# Side-chain substitutions in a minibinder against D-aminoacyl-tRNA deacylase

Target, D-aminoacyl-tRNA deacylase from Heliobacterium modesticaldum: MRALIQRVLRGRVTVEGSEVGAIGPGLVVLVGAGQGDGEADARYVAEKIAHLRIFEDEQGKMNRSVSDVGGEVLVVSQFTLYGDCRKGRRPSFTQAAPPDEARRLVEAVVAELRKFGLTVATGQFQAHMVVEIINDGPVTLMVEGRGGES

Starting minibinder, 64 residues: SNLYTSIIEITPNGAIKFIILYLDGDKWIVFLYVVDEYGRVVGAKKTVFDTEREAMREVNRILQ

The site centred on the target strand from Met129 to Asn135, which paired with the binder's first strand through backbone hydrogen bonds. Beside it lay the target loop from Gln126 to His128 and a patch formed by target Gln78, Phe79 and Thr80. All structures and binding outcomes described here were computed, not measured.

Each variant was compared with the baseline, the best design up to that point. Target residues are labelled as such, and all others belong to the binder.

## 1. Tyr38 to His

Tyr38, in a loop, only grazed target Gly83 and Asp84. With His in its place, predicted affinity was about the same, and the starting design remained the baseline. His38 rested against target Pro91, a contact that brought no evident benefit.

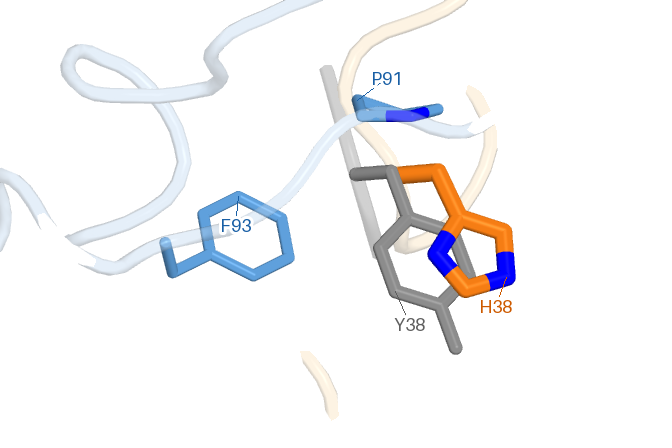
Tyr38 to His near target Pro91 and Phe93, with the old side chain in gray, the new one in orange and target residues in blue. Only one of the repeated predictions is pictured each time, with dashes for its possible hydrogen bonds; a bond that most other predictions lack is treated as absent in the text.

## 2. Ser6 to Pro

Ser6, in the first strand, paired its backbone with target Ile133, lay against that residue and hydrogen-bonded to target Asn135. Pro was predicted to weaken binding greatly and was not kept. The variant could not be placed reliably on the target. Proline lacks an amide hydrogen and fits poorly within strands, so it probably disrupted the pairing.

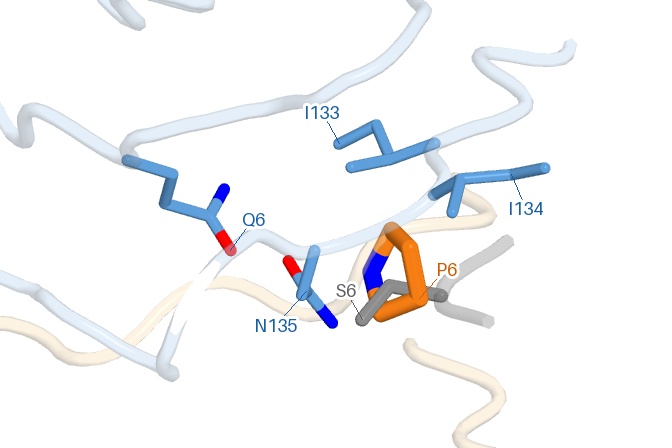
Ser6 to Pro, overlaid on the baseline's pose, with target Gln6, Ile133, Ile134 and Asn135.

## 3. Tyr4 to Glu

Tyr4, early in the first strand, paired its backbone with target Asn135 and leaned on target Asn135 and Pro138. Predicted affinity rose with Glu, and this variant became the baseline. Glu4 gave up the contact with target Pro138 but kept the pairing and added backbone and side-chain hydrogen bonds to target Asn135. A carboxylate likely suited that polar amide better than an aromatic ring did.

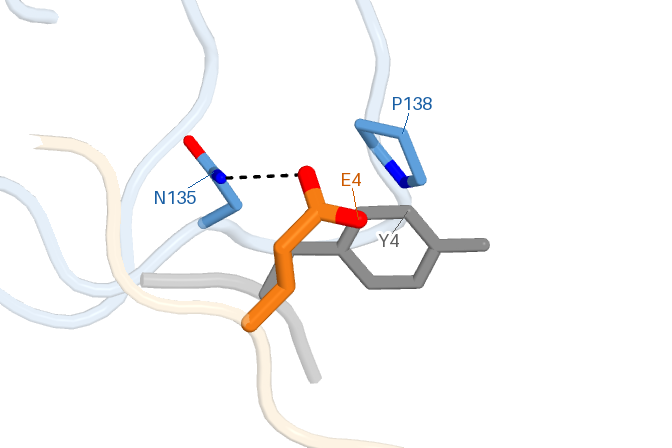
Tyr4 to Glu, with target Asn135 and Pro138.

## 4. Ser6 to Thr and Ile16 to Leu

Ser6 engaged target Ile133 and Asn135, while Ile16, in the second strand, lay against target Gln78. The double substitution came out ahead in the prediction and was carried forward. Both new residues reproduced the old contacts, which therefore did not explain the gain. Threonine retains a hydroxyl and favors strand geometry, a plausible contribution, but neither substitution was tested alone.

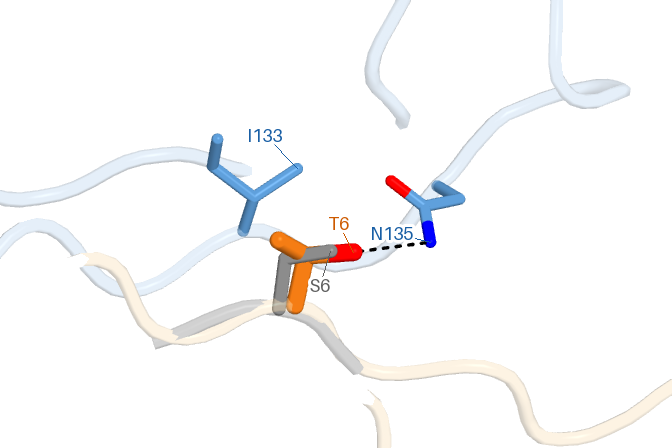
Ser6 to Thr, with target Ile133 and Asn135.

## 5. Ile10 to Thr

Ile10, in the first strand, paired its backbone with target Met129 and nestled against it. Predicted affinity was lower with Thr, so Ile stayed. Thr10 kept the pairing and added a hydrogen bond to the backbone of target Met129, but the packing was lost. Nonpolar contact with the methionine appeared to be worth more than the added polar bond.

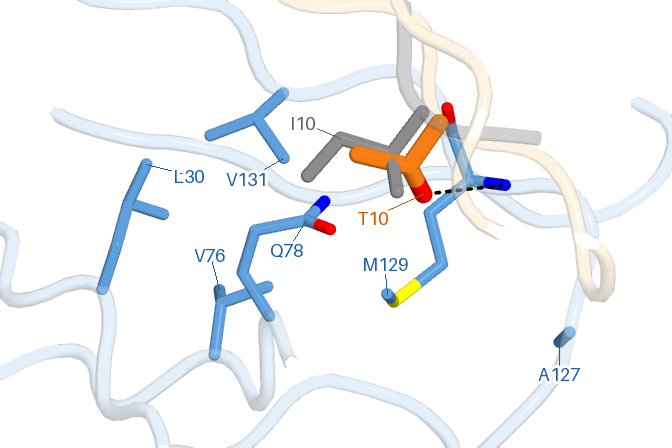
Ile10 to Thr, with target Leu30, Val76, Met129 and Val131.

## 6. Glu37 to Lys

The loop residue Glu37 made only glancing contact with target Thr80. Reversing its charge with Lys left predicted affinity essentially unchanged, and the baseline stood. Lys37 had no persistent partner on the target, suggesting that charge mattered little at this peripheral position.

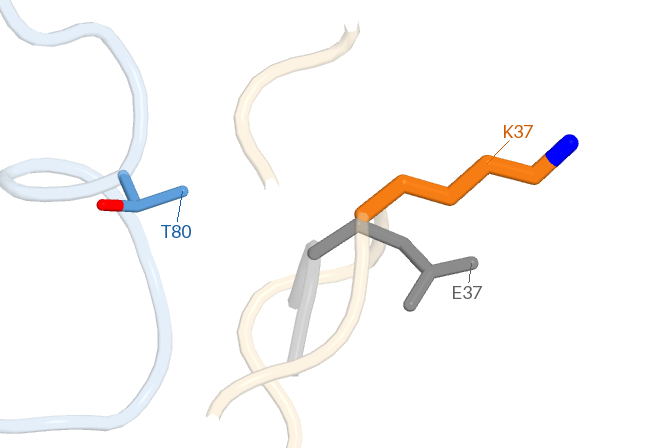
Glu37 to Lys, with target Thr80.

## 7. Gly14 to Tyr

Gly14, in the second strand, hydrogen-bonded through its backbone to target Gln78 and Thr80. The Tyr variant came out behind in the prediction and was set aside. Tyr14 touched target Phe79 and Gln126 and hydrogen-bonded to the latter, but the original backbone bonds disappeared. The side chain probably prevented the close approach that glycine allowed.

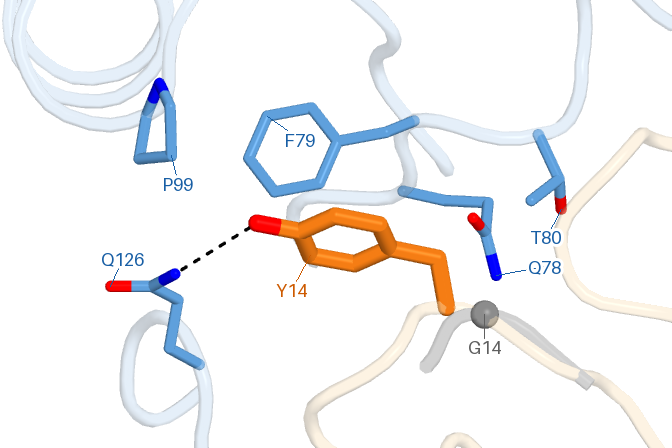
Gly14 to Tyr, with target Gln78, Phe79, Thr80 and Gln126.

## 8. Tyr38 to Leu

In the current baseline, Tyr38 lay against target Pro91 and Phe93. Leu made no appreciable difference to predicted affinity and was not adopted. It retained only the contact with target Phe93. Since His had also been neutral, this loop position seemed tolerant of varied side chains.

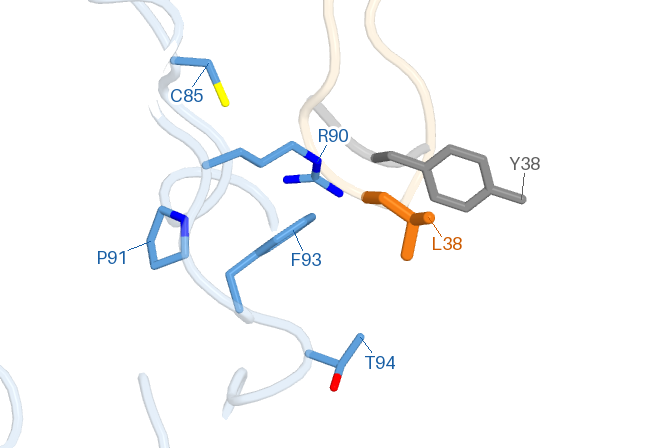
Tyr38 to Leu, with target Cys85, Pro91 and Phe93.

## 9. Thr6 to Leu and Glu9 to Tyr

Thr6 paired with target Ile133 and hydrogen-bonded to target Asn135. Glu9, further along the strand, lay against target His128 and hydrogen-bonded to it. Predicted affinity fell sharply when both were replaced, and neither substitution was kept. No dependable bound arrangement emerged. Losing the hydroxyl at position 6, losing the carboxylate at position 9 or adding bulk could each have contributed.

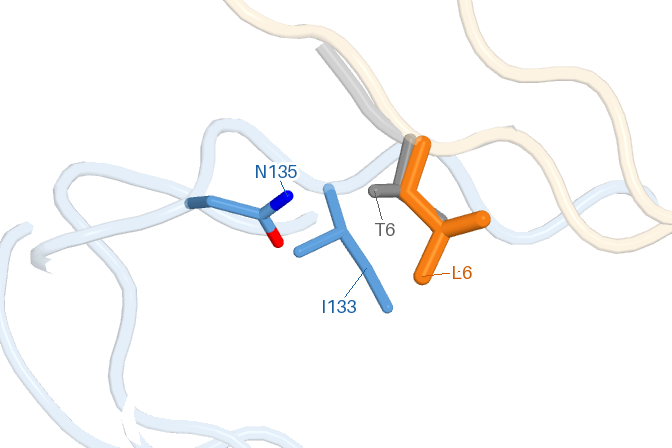
Thr6 to Leu, with target Ile133 and Asn135.

## 10. Glu9 to Asn

Glu9, the hydrogen-bonding partner of target His128, was next replaced alone. Predicted affinity was far lower with Asn, and Glu was retained. Asn9 still touched and hydrogen-bonded to the histidine, so the contacts did not account for the loss. The longer reach or negative charge of glutamate may have mattered.

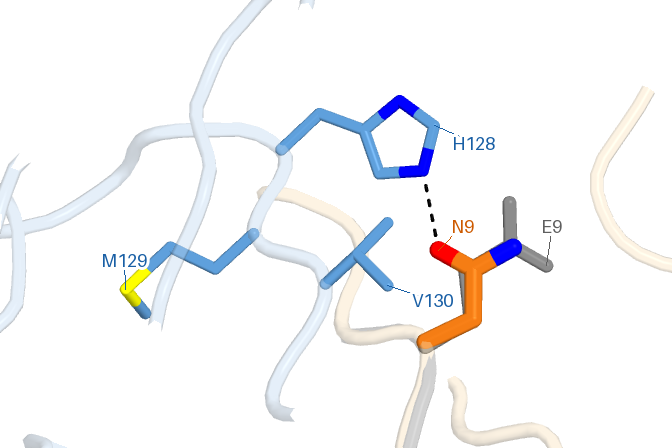
Glu9 to Asn, with target His128, Met129 and Val130.

## 11. Ile8 to Asn

Ile8, midway along the first strand, paired its backbone with target Val131. The Asn variant came out far behind in the prediction and was dropped. Its position on the target was uncertain. A polar amide was probably a poor match for the hydrophobic surface of target Leu30, Val131 and Ile133, and asparagine also favors strands less than isoleucine does.

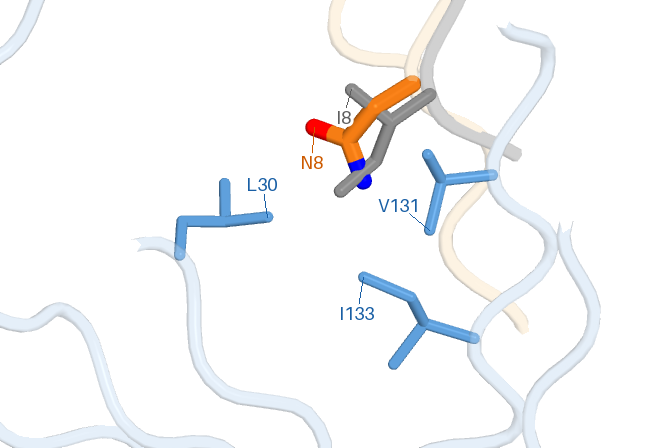
Ile8 to Asn, with target Leu30, Val131 and Ile133.

## 12. Thr11 to Phe

Thr11, at the end of the first strand, only brushed target Ala127 and His128. Phe was predicted to strengthen binding and entered the baseline. Phe11 settled against target His128, probably because its large, flat ring reached a surface that the short threonine could not cover.

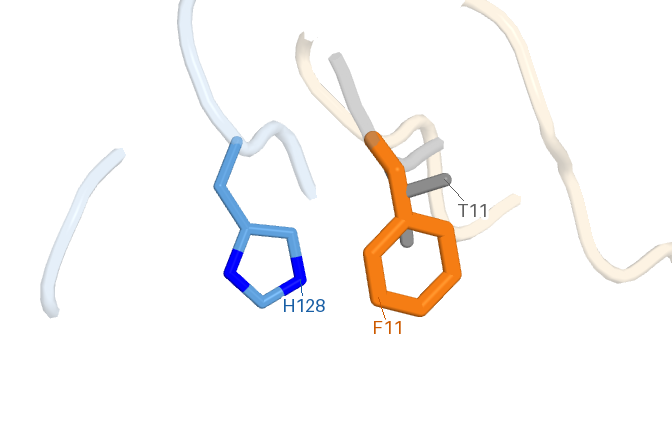
Thr11 to Phe, with target His128.

## 13. Gly14 to Val

In this baseline, the backbone of Gly14 hydrogen-bonded to target Thr80. With Val, predicted affinity fell steeply, so Gly stayed. Val14 touched target Phe79 but lost the backbone bond, and Glu4 no longer rested against target Asn135. As with Tyr, adding a side chain seemed to displace the backbone from its partner.

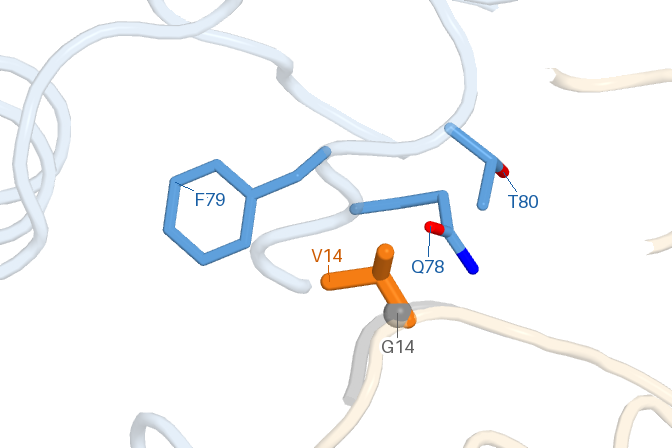
Gly14 to Val, with target Gln78, Phe79 and Thr80.

## 14. Ile8 to Leu and Phe18 to Val

Ile8 paired with target Val131 and, in this baseline, touched target Leu30. Phe18, in the second strand, had no lasting target contact. Predicted affinity was higher for the pair, which became the baseline.

Leu8 kept the pairing and fitted against target Leu30, Val131 and Ile133, while Val18 remained off the interface. Elsewhere, Pro12 gained contact with target Gln126, and Leu16 eased away from target Gln78. Fuller hydrophobic packing was a plausible cause, although the smaller residue at position 18 may also have helped the binder adjust.

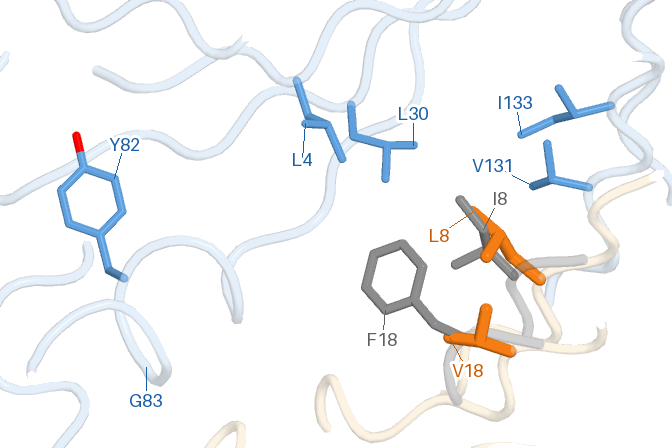
Ile8 to Leu and Phe18 to Val, with target Leu30, Tyr82, Val131 and Ile133.

## 15. Glu4 to Trp and Ile10 to Trp

Glu4 was hydrogen-bonded to target Asn135, and Ile10 paired with and lay against target Met129. Tryptophan at both positions was predicted to weaken binding severely, and the baseline was unchanged.

Trp4 kept only its backbone pairing. Trp10 stayed paired, spread over target Leu30, Val76, Gln78, Met129 and Val131, and hydrogen-bonded to target Gln78. Glu9 and Leu63 gained contact with target Val130, but Gly14 lost its bond to target Thr80. Crowding and lost hydrogen bonds may have outweighed the wider contact, though the two substitutions could not be judged separately.

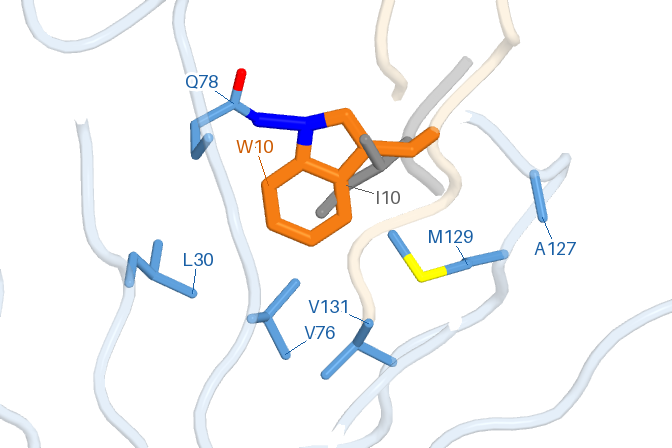
Ile10 to Trp, with target Leu30, Val76, Gln78, Met129 and Val131.

## 16. Leu3 to Ala

Leu3, in the loop before the first strand, rested on target Leu9. The Ala variant came out about level in the prediction, and Leu was kept. Ala3 merely skimmed target Leu9 and Asn135, which suggested that the original hydrophobic contact contributed little.

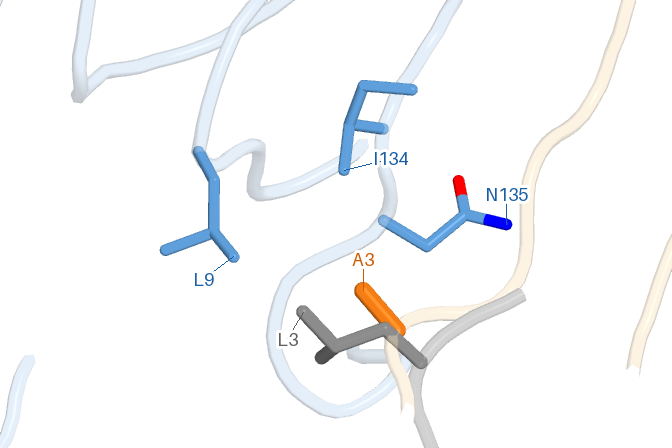
Leu3 to Ala, with target Leu9, Ile134 and Asn135.

## 17. Pro12 to Ala and Gly14 to Tyr

Pro12, in the loop after the first strand, sat against target Gln126, Ala127 and His128, while Gly14 bonded to target Thr80. Predicted affinity was much lower for the double substitution, which was discarded. Both new residues made only marginal contact. Glu4 also lost part of its hydrogen bonding to target Asn135, and Thr6 lost its bond to that residue, suggesting a disturbance along the strand. Tyr14 had been unfavorable alone in an earlier baseline, but the effect of Ala12 was not isolated.

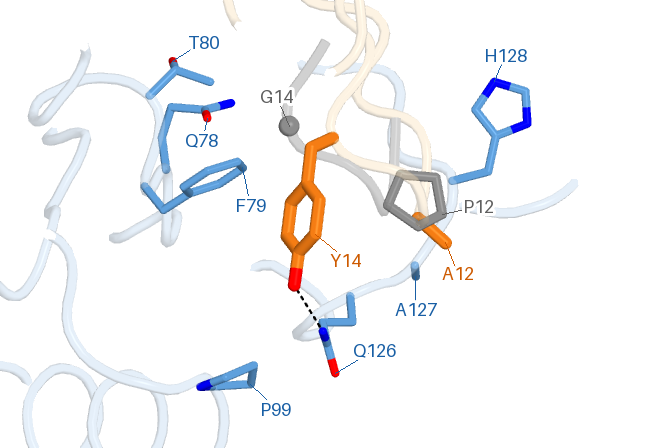
Pro12 to Ala and Gly14 to Tyr, with target Phe79, Thr80, Gln126, Ala127 and His128.

## 18. Leu16 to Met

Leu16 now made only faint contact with target Gln78 and Thr80. Predicted affinity held steady with Met, which was not carried forward. Met16 likewise just reached target Gln78, and Gly14 regained a backbone hydrogen bond to that residue. The two similarly sized nonpolar side chains appeared interchangeable here.

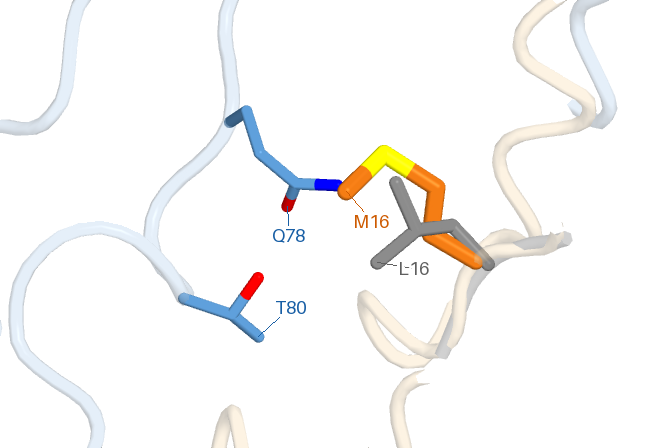
Leu16 to Met, with target Gln78 and Thr80.

## 19. Phe31 to Glu

Phe31, in the third strand, had no sustained contact with the target. Predicted affinity rose with Glu, and the variant became the baseline. Glu31 also lay away from the target, so interface contacts offered no explanation. An indirect effect on the binder's fold or surface charge was possible.

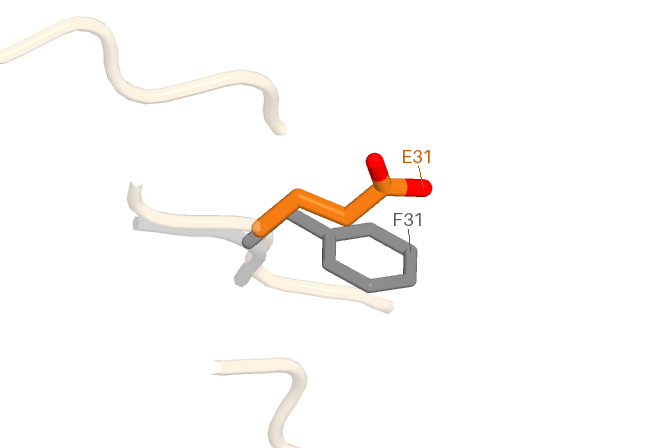
Phe31 to Glu, with no target residue close enough to be drawn.

## The final design and what the predictions favored

Variant 19 was the best design overall, with a predicted affinity far higher than that of the start and a confidently modelled interface. It carried Tyr4 to Glu, Ser6 to Thr, Ile8 to Leu, Thr11 to Phe, Ile16 to Leu, Phe18 to Val and Phe31 to Glu.

Final sequence: SNLETTILEIFPNGALKVIILYLDGDKWIVELYVVDEYGRVVGAKKTVFDTEREAMREVNRILQ

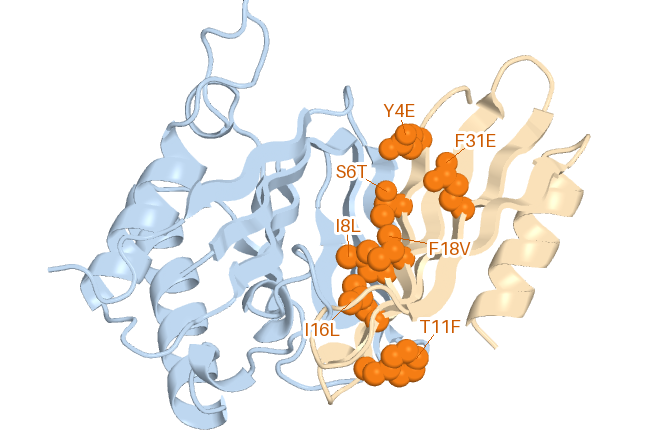
The final complex, with the target in pale blue, the binder in pale orange and side chains that differ from the start as orange spheres.

The predictions favored a binder strand whose positions 4, 6, 8 and 10 paired with target Asn135, Ile133, Val131 and Met129, respectively. Near target Asn135, the preferred side chains were hydrogen-bonding ones, Glu at position 4 and a small hydroxyl residue such as Thr at position 6. Along the hydrophobic stretch they were medium-sized and aliphatic, Leu at position 8 and Ile at position 10. Around target His128, the favored arrangement combined Glu9, an aromatic ring at position 11 and Pro12, with Gly14 bringing the backbone to target Thr80.

Positions 3, 16, 37 and 38 tolerated the substitutions tried, and Glu was preferred to Phe at position 31, outside the interface. The predictions argued against proline within the paired strand, polar residues at positions 8 and 10, Asn at position 9, added bulk at position 14, and tryptophan at positions 4 and 10 together.